The target is the retrovirus-related Pol polyprotein from transposon TNT 1-94 of Lithospermum erythrorhizon.

Target sequence: MGGKSLKVENFTRRNSFSLWQIKVRALLKREGFWTPLLKPAPNPEPENMAHSMLLLSLEDDIIAEVSEQDIVAELWCKLENLYMTKSLTNKLILKQRLFGLRM

Starting minibinder: STVAEEVDELIARLERAAASRSPKDRKRAFYSLIQASRWVLEVPPERLSRARRREALRRLLRILRSVRVPESLRDQKQRVIREVENS

This is the structural model for those sequences.
């Protein structure tokens, strides 16, 4: 039981995904549950905790969009694909295509 | 330990996981490779030299190219590979 209680405002369609993501990453690092997103572990418990912490940081209608992702890194990537304007490489590629840097 | 040592350990673990006989382990490793690549790109140059960053990204790219993923993920895998190549 006994973990620290840390608060991050839930991600909603009305707030900044980028700010929310920075805060959640900091929370996961502080609680020791960021590592499962970067490298597989032999023990499933840290991944399960990170997954739960992510889901509990989302507003319900966002959870409904992403609830089928059972791997925490997959869930994280899906949130990035759906909500992050910081798919910056893709934005830069699109700008190049739109403004005449086509090849 | 230093950031360079942490990057080395991370890549070694991902290499083993990406070669796993378990399809679920390989899928997990694939998504972790995406996040690890982004993390390496975000490390400030004061903490990870340009040469070490390029080496780390080359190693990650080799693993990304070799990891077997389900057909449904093949397009995503190719997009990630291009993203890392162009970084």
């Amino acid at each position: 039981m006994g973990g620290k209680s840390l608060k991050v405002e839930n991600f909603t369609r009305r707030n900044s995904f980028s700010l929310w993501q920075i805060k959640v990453r900091a929370l996961l690092k502080r609680e020791g549950f960021w590592t499962p997103l970067l490298k597989p572990a032999p023990n499933p418990e840290p991944e399960n905790m990170a997954h739960s912490m992510l889901l509990l940081s989302l507003e319900d209608d966002i959870i409904a969009e992403v609830s089928e992702q059972d791997i925490v890194a997959e869930l994280w990537c899906k949130l990035e694909n759906l909500y992050m304007t910081k798919s910056l490489t893709n934005k830069l590629i699109l700008k190049q295509r739109l403004f005449g840097l086509r090849m | 330990s230093t950031v360079a040592e942490e990057v080395d350990e991370l890549i070694a673990r991902l290499e083993r996981a990406a070669a796993s006989r378990s399809p679920k382990d390989r899928k997990r490793a694939f998504y972790s490779l995406i996040q690890a690549s982004r993390w390496v790109l975000e490390v400030p140059p004061e903490r990870l030299s340009r040469a070490r960053r390029r080496e780390a990204l080359r190693r990650l790219l080799r693993i990304l190219r070799s990891v077997r993923v389900p057909e449904s993920l093949r397009d995503q895998k190719q997009r990630v590979i291009r993203e890392v190549e162009n970084s």

Every structure here, and every gain, loss or neutral effect, is a computational estimate rather than a measurement.

The binder's Lys27 lies against target Ile71 and forms a salt bridge with target Glu74. Does the Lys27→Ile variant gain or lose affinity? It is predicted to lose a great deal, and no reliable complex emerges. Isoleucine cannot pair with the glutamate, and its short, branched side chain may fit poorly. The starting design remains the parent, the best design so far, on which each variant is built.

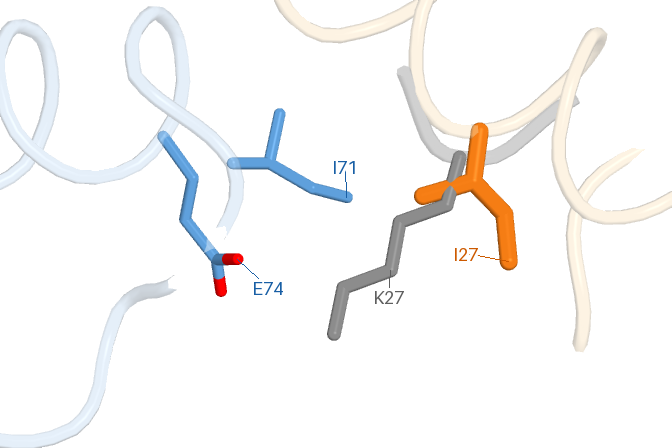
Lys27→Ile beside target Ile71 and Glu74, with the old side chain gray, the new one orange and target residues blue. In every panel, a dashed line is a polar contact in that particular model; some don't hold up in repeat predictions, and the text doesn't count them.

On the binder's second helix, Tyr31 rests on target Ala73, Glu74 and Cys77, Gln35 hydrogen-bonds to target Trp76 and Glu80, and Trp39 has no lasting contact. How do Tyr31→Phe, Gln35→Asn and Trp39→Phe together change affinity? They are predicted to raise it, and this variant becomes the parent. In a shifted pose, Phe31 keeps the same partners, Asn35 hydrogen-bonds to the backbone of target Leu37 and Ala73, and Phe39 reaches target Leu38. The added nonpolar contact may help, but no single mutation can be credited.

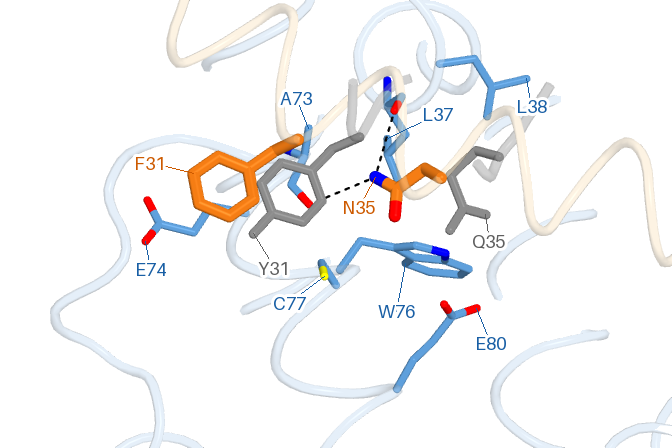
Gln35→Asn and Tyr31→Phe among target Leu37, Leu38, Ala73, Glu74, Trp76, Cys77 and Glu80.

The binder's Phe31 now covers target Ala73, Glu74 and Cys77. Following Phe31→Asn, how does binding compare with the parent's? It is predicted to be far worse, with no dependable placement. A small polar amide probably cannot replace the ring's broad contact with the target helix.

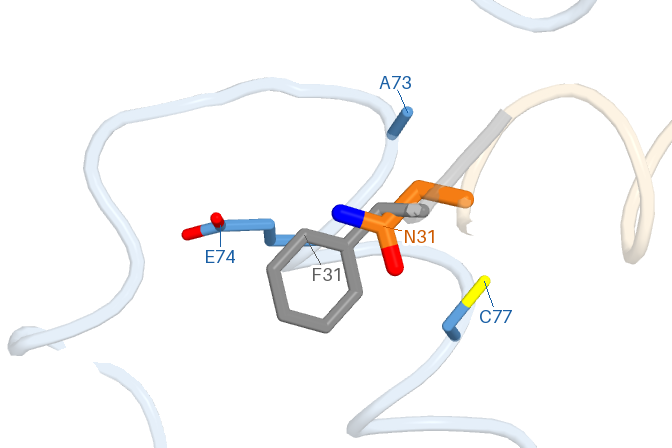
Phe31→Asn beside target Ala73, Glu74 and Cys77.

Does Phe31→Trp, facing the same patch, gain or lose affinity? Neither; predicted affinity is conserved, and the parent keeps phenylalanine. Tryptophan retains the contacts and adds target Ile71, while binder Arg28 loses its packing against target Glu47. A larger ring seems to fit without net benefit.

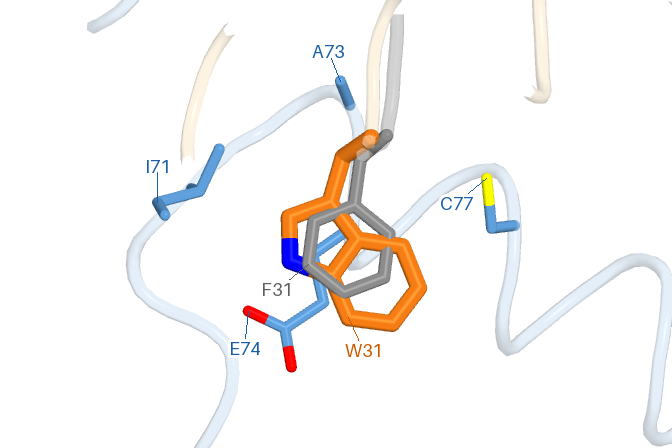
Phe31→Trp with target Ile71, Ala73, Glu74 and Cys77.

Ser1, at the binder's tip, makes no regular contact with the target. How does Ser1→Pro change affinity? The prediction leaves it about unchanged, and the mutation is not kept. Proline is likewise out of contact, which probably explains the result.

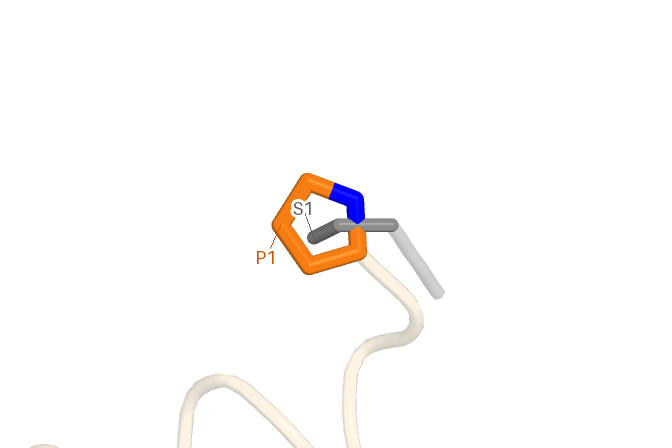
Ser1→Pro, with no target residue near enough to draw.

The binder's Asn35 touches target Trp76 and hydrogen-bonds to the backbone of target Leu37 and Ala73. Following Asn35→Met, how does binding compare? It is predicted to be better, giving a new parent. The pose shifts, methionine nestles among target Trp34, Leu37, Leu38 and Trp76, and binder Ser32 recovers a hydrogen bond to the target's Leu37 backbone. Filling this hydrophobic hollow appears to be worth more than asparagine's hydrogen bonds.

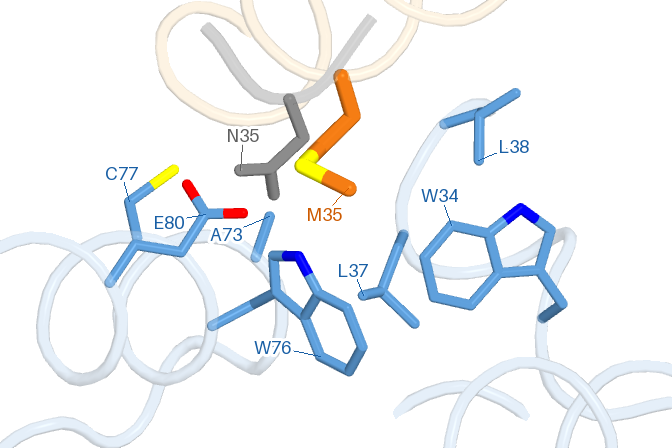
Asn35→Met among target Trp34, Leu37, Leu38, Ala73, Trp76, Cys77 and Glu80.

The binder's Lys27 still meets target Ile71 and Glu74. Does the Lys27→Leu variant gain or lose affinity? It is expected to lose affinity. Leucine keeps the Ile71 contact but gives up the salt bridge. Taken with the isoleucine result, this suggests that the charge matters.

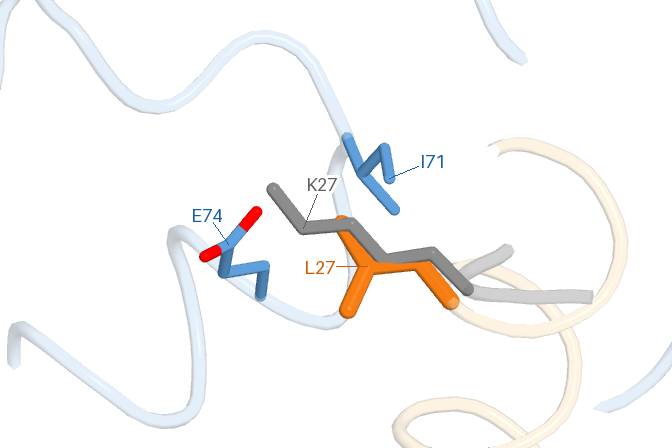
Lys27→Leu beside target Ile71 and Glu74.

How does Phe31→Lys, replacing the binder's ring over target Ala73, Glu74 and Cys77, change affinity? Predicted affinity falls steeply, and the binder finds no convincing position. Although a glutamate is nearby, a flexible, charged chain seems a poor substitute for a flat aromatic face.

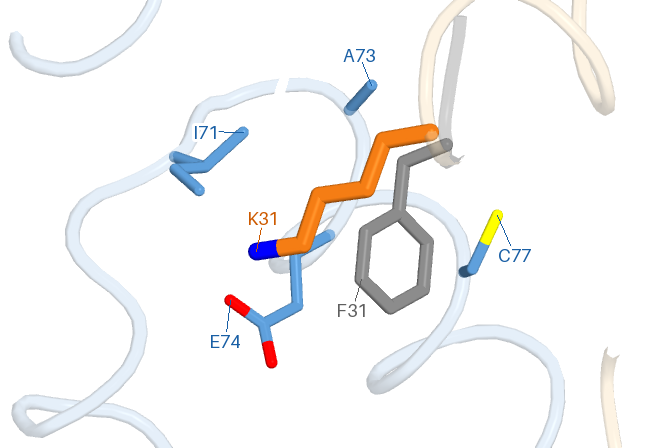
Phe31→Lys, laid onto the parent's pose, with target Ile71, Ala73, Glu74 and Cys77.

Glu15, on the binder's first helix, has no consistent target partner. Following Glu15→Asp, how does binding compare? Computed affinity stays about level, and the parent stands. Aspartate keeps the charge and also stays clear of the target, so there is probably little to disturb.

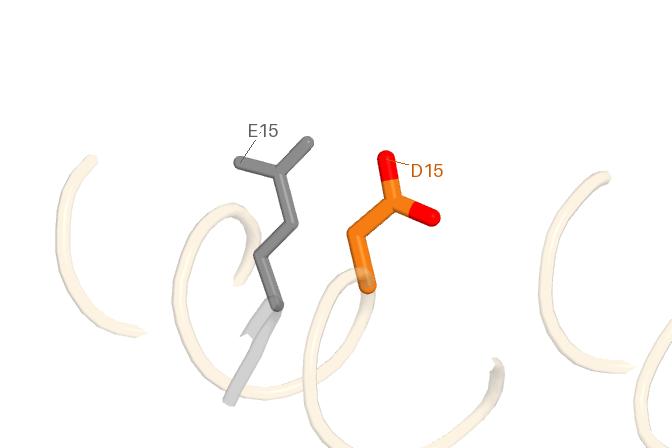
Glu15→Asp, with no target residue close enough to show.

The binder's Glu9 grazes target Lys39, its Arg13 leans on that lysine, and its Phe31 covers target Ala73, Glu74 and Cys77. Does a variant with Glu9→Lys, Arg13→Asn and Phe31→Ser gain or lose affinity? Its modelled affinity is far below the parent's, without a trustworthy complex. Losing the ring could suffice, judging from the other position 31 variants, though a new positive charge near Lys39 may contribute.

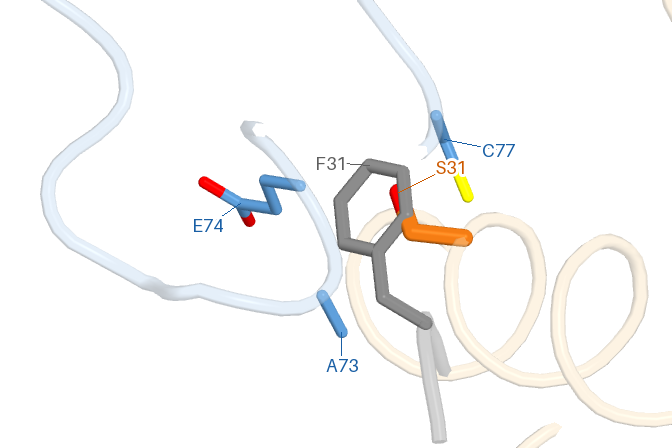
Phe31→Ser beside target Ala73, Glu74 and Cys77.

The binder's Leu14 touches target Pro40, its Phe31 occupies its usual patch, and its Arg38 pairs with target Glu80. How do Leu14→Ile, Phe31→Tyr and Arg38→Glu change affinity? They lower predicted affinity. The pose shifts: Tyr31 keeps the ring's contacts, Ile14 only skims the target, and Glu38 sits near target Glu80. Repulsion between these acids is a plausible cause, but it is not tested alone.

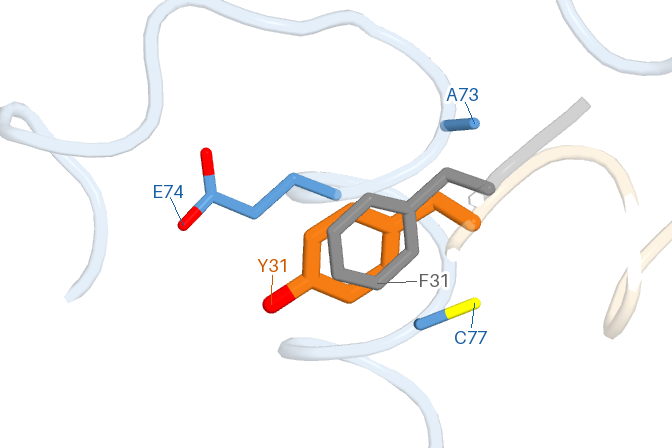
Phe31→Tyr with target Ala73, Glu74 and Cys77.

The binder's Arg28 pairs with target Glu47 and touches target Ile71. Its Ser32 meets target Leu37, Leu38 and Pro40, and its Ile34 rests on target Cys77. Following Arg28→Tyr, Ser32→Leu and Ile34→Asn, how does binding compare? It is predicted to be much weaker, leaving the binder's placement uncertain. A salt bridge, a hydrogen bond and a nonpolar contact are presumably lost together, so the blame cannot be divided.

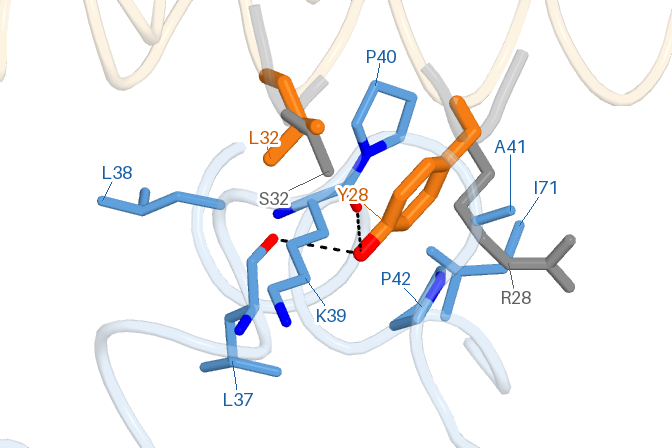
Arg28→Tyr and Ser32→Leu near target Leu37 through Pro42 and Ile71.

The binder's Phe39 lies against target Leu38. Does the Phe39→Met variant gain or lose affinity? It is predicted to lose affinity. Met39 holds no stable contact, and binder Met35 also loses touch with Leu38, suggesting that the ring supports the neighbouring packing.

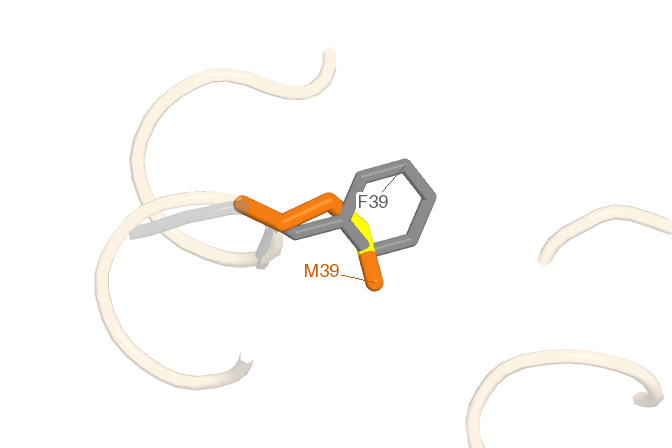
Phe39→Met, with the parent laid onto the new pose and no target residue near enough to draw.

The binder's Arg13 leans on target Lys39, its Lys24 pairs with target Asp70 and touches Ile71, and its Ala36 brushes target Leu38. How do Arg13→Ala, Lys24→Ala and Ala36→Gly change affinity? They leave computed affinity about unchanged, so the parent stays. Ala13 still meets Lys39, Gly36 still skims Leu38, and Ala24 falls out of contact. The salt bridge to Asp70 seems dispensable, unless the other mutations offset its loss.

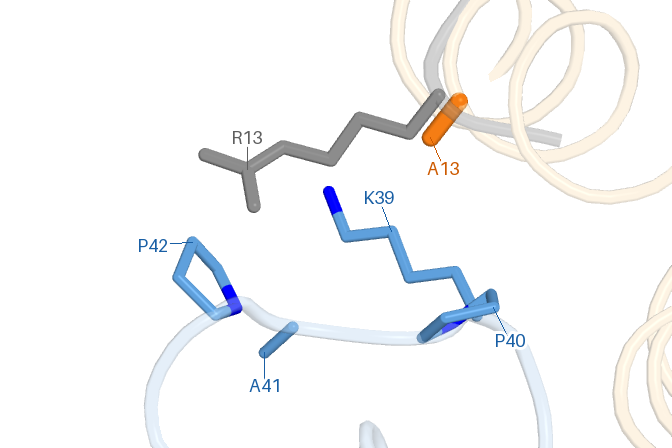
Arg13→Ala beside target Lys39, Pro40, Ala41 and Pro42.

Following Arg13→Leu, again replacing the arginine against target Lys39, how does binding compare? It is predicted to be comparable, and the mutation is not kept. Leucine rests on target Pro40 instead, while binder Ala17 loses that contact. Position 13 appears tolerant of quite different side chains.

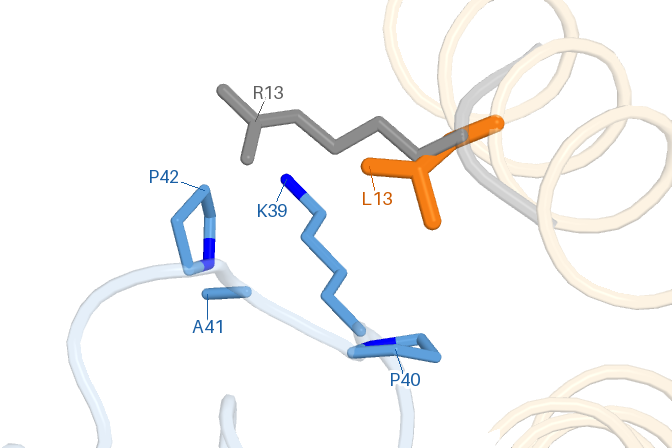
Arg13→Leu beside target Lys39, Pro40, Ala41 and Pro42.

The binder's Leu10, Met35 and Phe39 all touch target Leu38, with Met35 also filling the adjoining hollow. Does a variant with Leu10→Glu, Met35→Lys and Phe39→Asp gain or lose affinity? Predicted affinity drops sharply, and no reliable arrangement is found. Burying charges against a hydrophobic surface is probably costly, though each mutation's share is unknown.

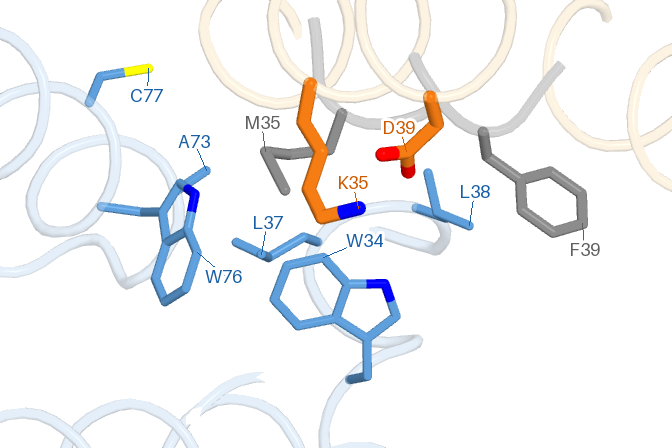
Met35→Lys and Phe39→Asp near target Trp34, Leu37, Leu38, Ala73, Trp76 and Cys77.

The binder's Ala36 just brushes target Leu38. How does Ala36→Met change affinity? The computed loss is large. Methionine itself makes only a glancing contact, while binder Leu10 and Met35 both come away from Leu38. The extra bulk may wedge the surfaces apart.

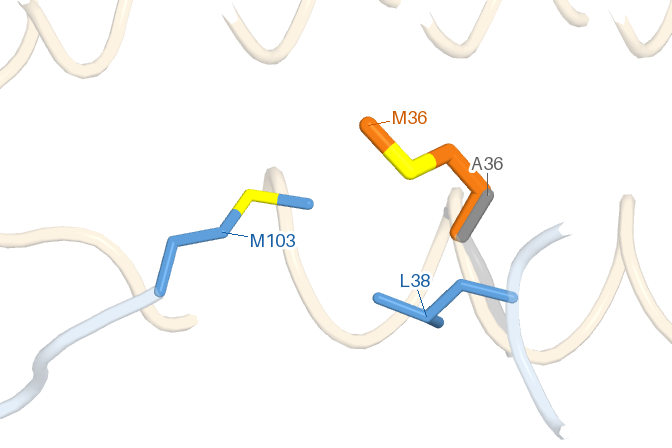
Ala36→Met, with the parent laid onto the new pose, near target Leu38 and Met103.

The binder's Ser32 hydrogen-bonds to the backbone of target Leu37 and touches target Leu38 and Pro40. Following Ser32→Gln, how does the variant compare with the parent? It is predicted to bind better and becomes the new parent. Glutamine keeps the packing and hydrogen-bonds to the backbone of target Pro36 and Lys39, while binder Arg13 gains contact with target Pro40. The longer polar side chain probably reaches backbone groups that serine cannot.

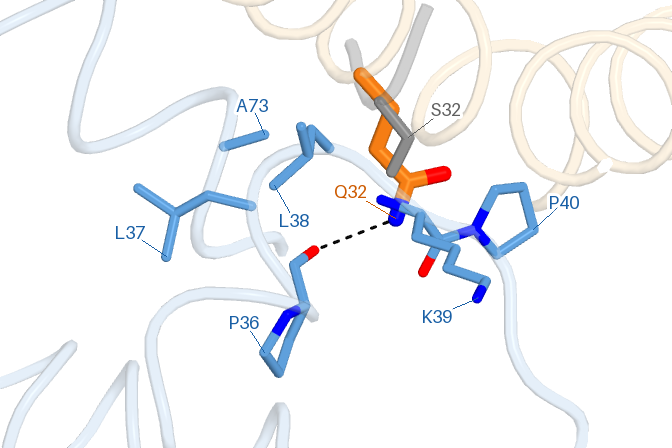
Ser32→Gln among target Pro36 through Pro40 and Ala73.

This last variant is the best overall, with predicted binding far better than the starting design's and a confidently modelled interface. It carries Tyr31→Phe, Ser32→Gln, Gln35→Met (by way of asparagine) and Trp39→Phe.

Final minibinder: STVAEEVDELIARLERAAASRSPKDRKRAFFQLIMASRFVLEVPPERLSRARRREALRRLLRILRSVRVPESLRDQKQRVIREVENS

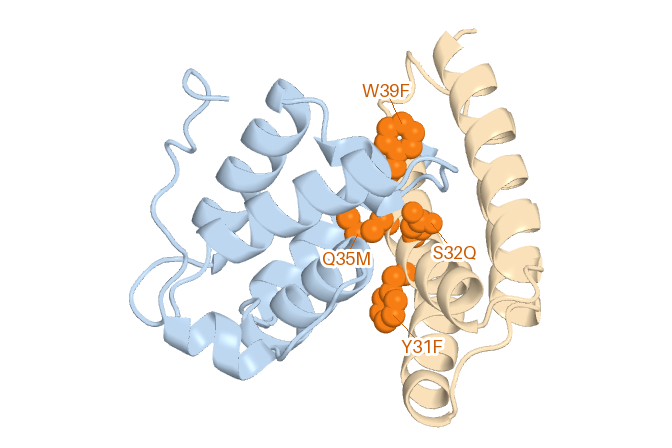
The final complex, with the target pale blue, the binder pale orange and the side chains that differ from the start as orange spheres.

Against this target, the predictions favor an interface carried mainly by the binder's second helix. They prefer an aromatic ring at position 31, phenylalanine or tryptophan, over target Ala73, Glu74 and Cys77. Methionine suits position 35, among target Trp34, Leu37, Leu38 and Trp76, and phenylalanine suits position 39, against Leu38. Glutamine at 32 supplies hydrogen bonds to the target backbone, and lysine at 27 pairs with target Glu74. Binder Leu10, Arg28, Ile34 and Arg38 also look worth keeping, although each is changed only alongside other mutations.

The predictions disfavor small polar or charged residues at 31, nonpolar replacements at 27, bulk at 36, charges around target Leu38 and, less certainly, an acid facing target Glu80. Binder positions 1, 13, 15 and probably 24 tolerate the mutations tried, with little change in predicted affinity.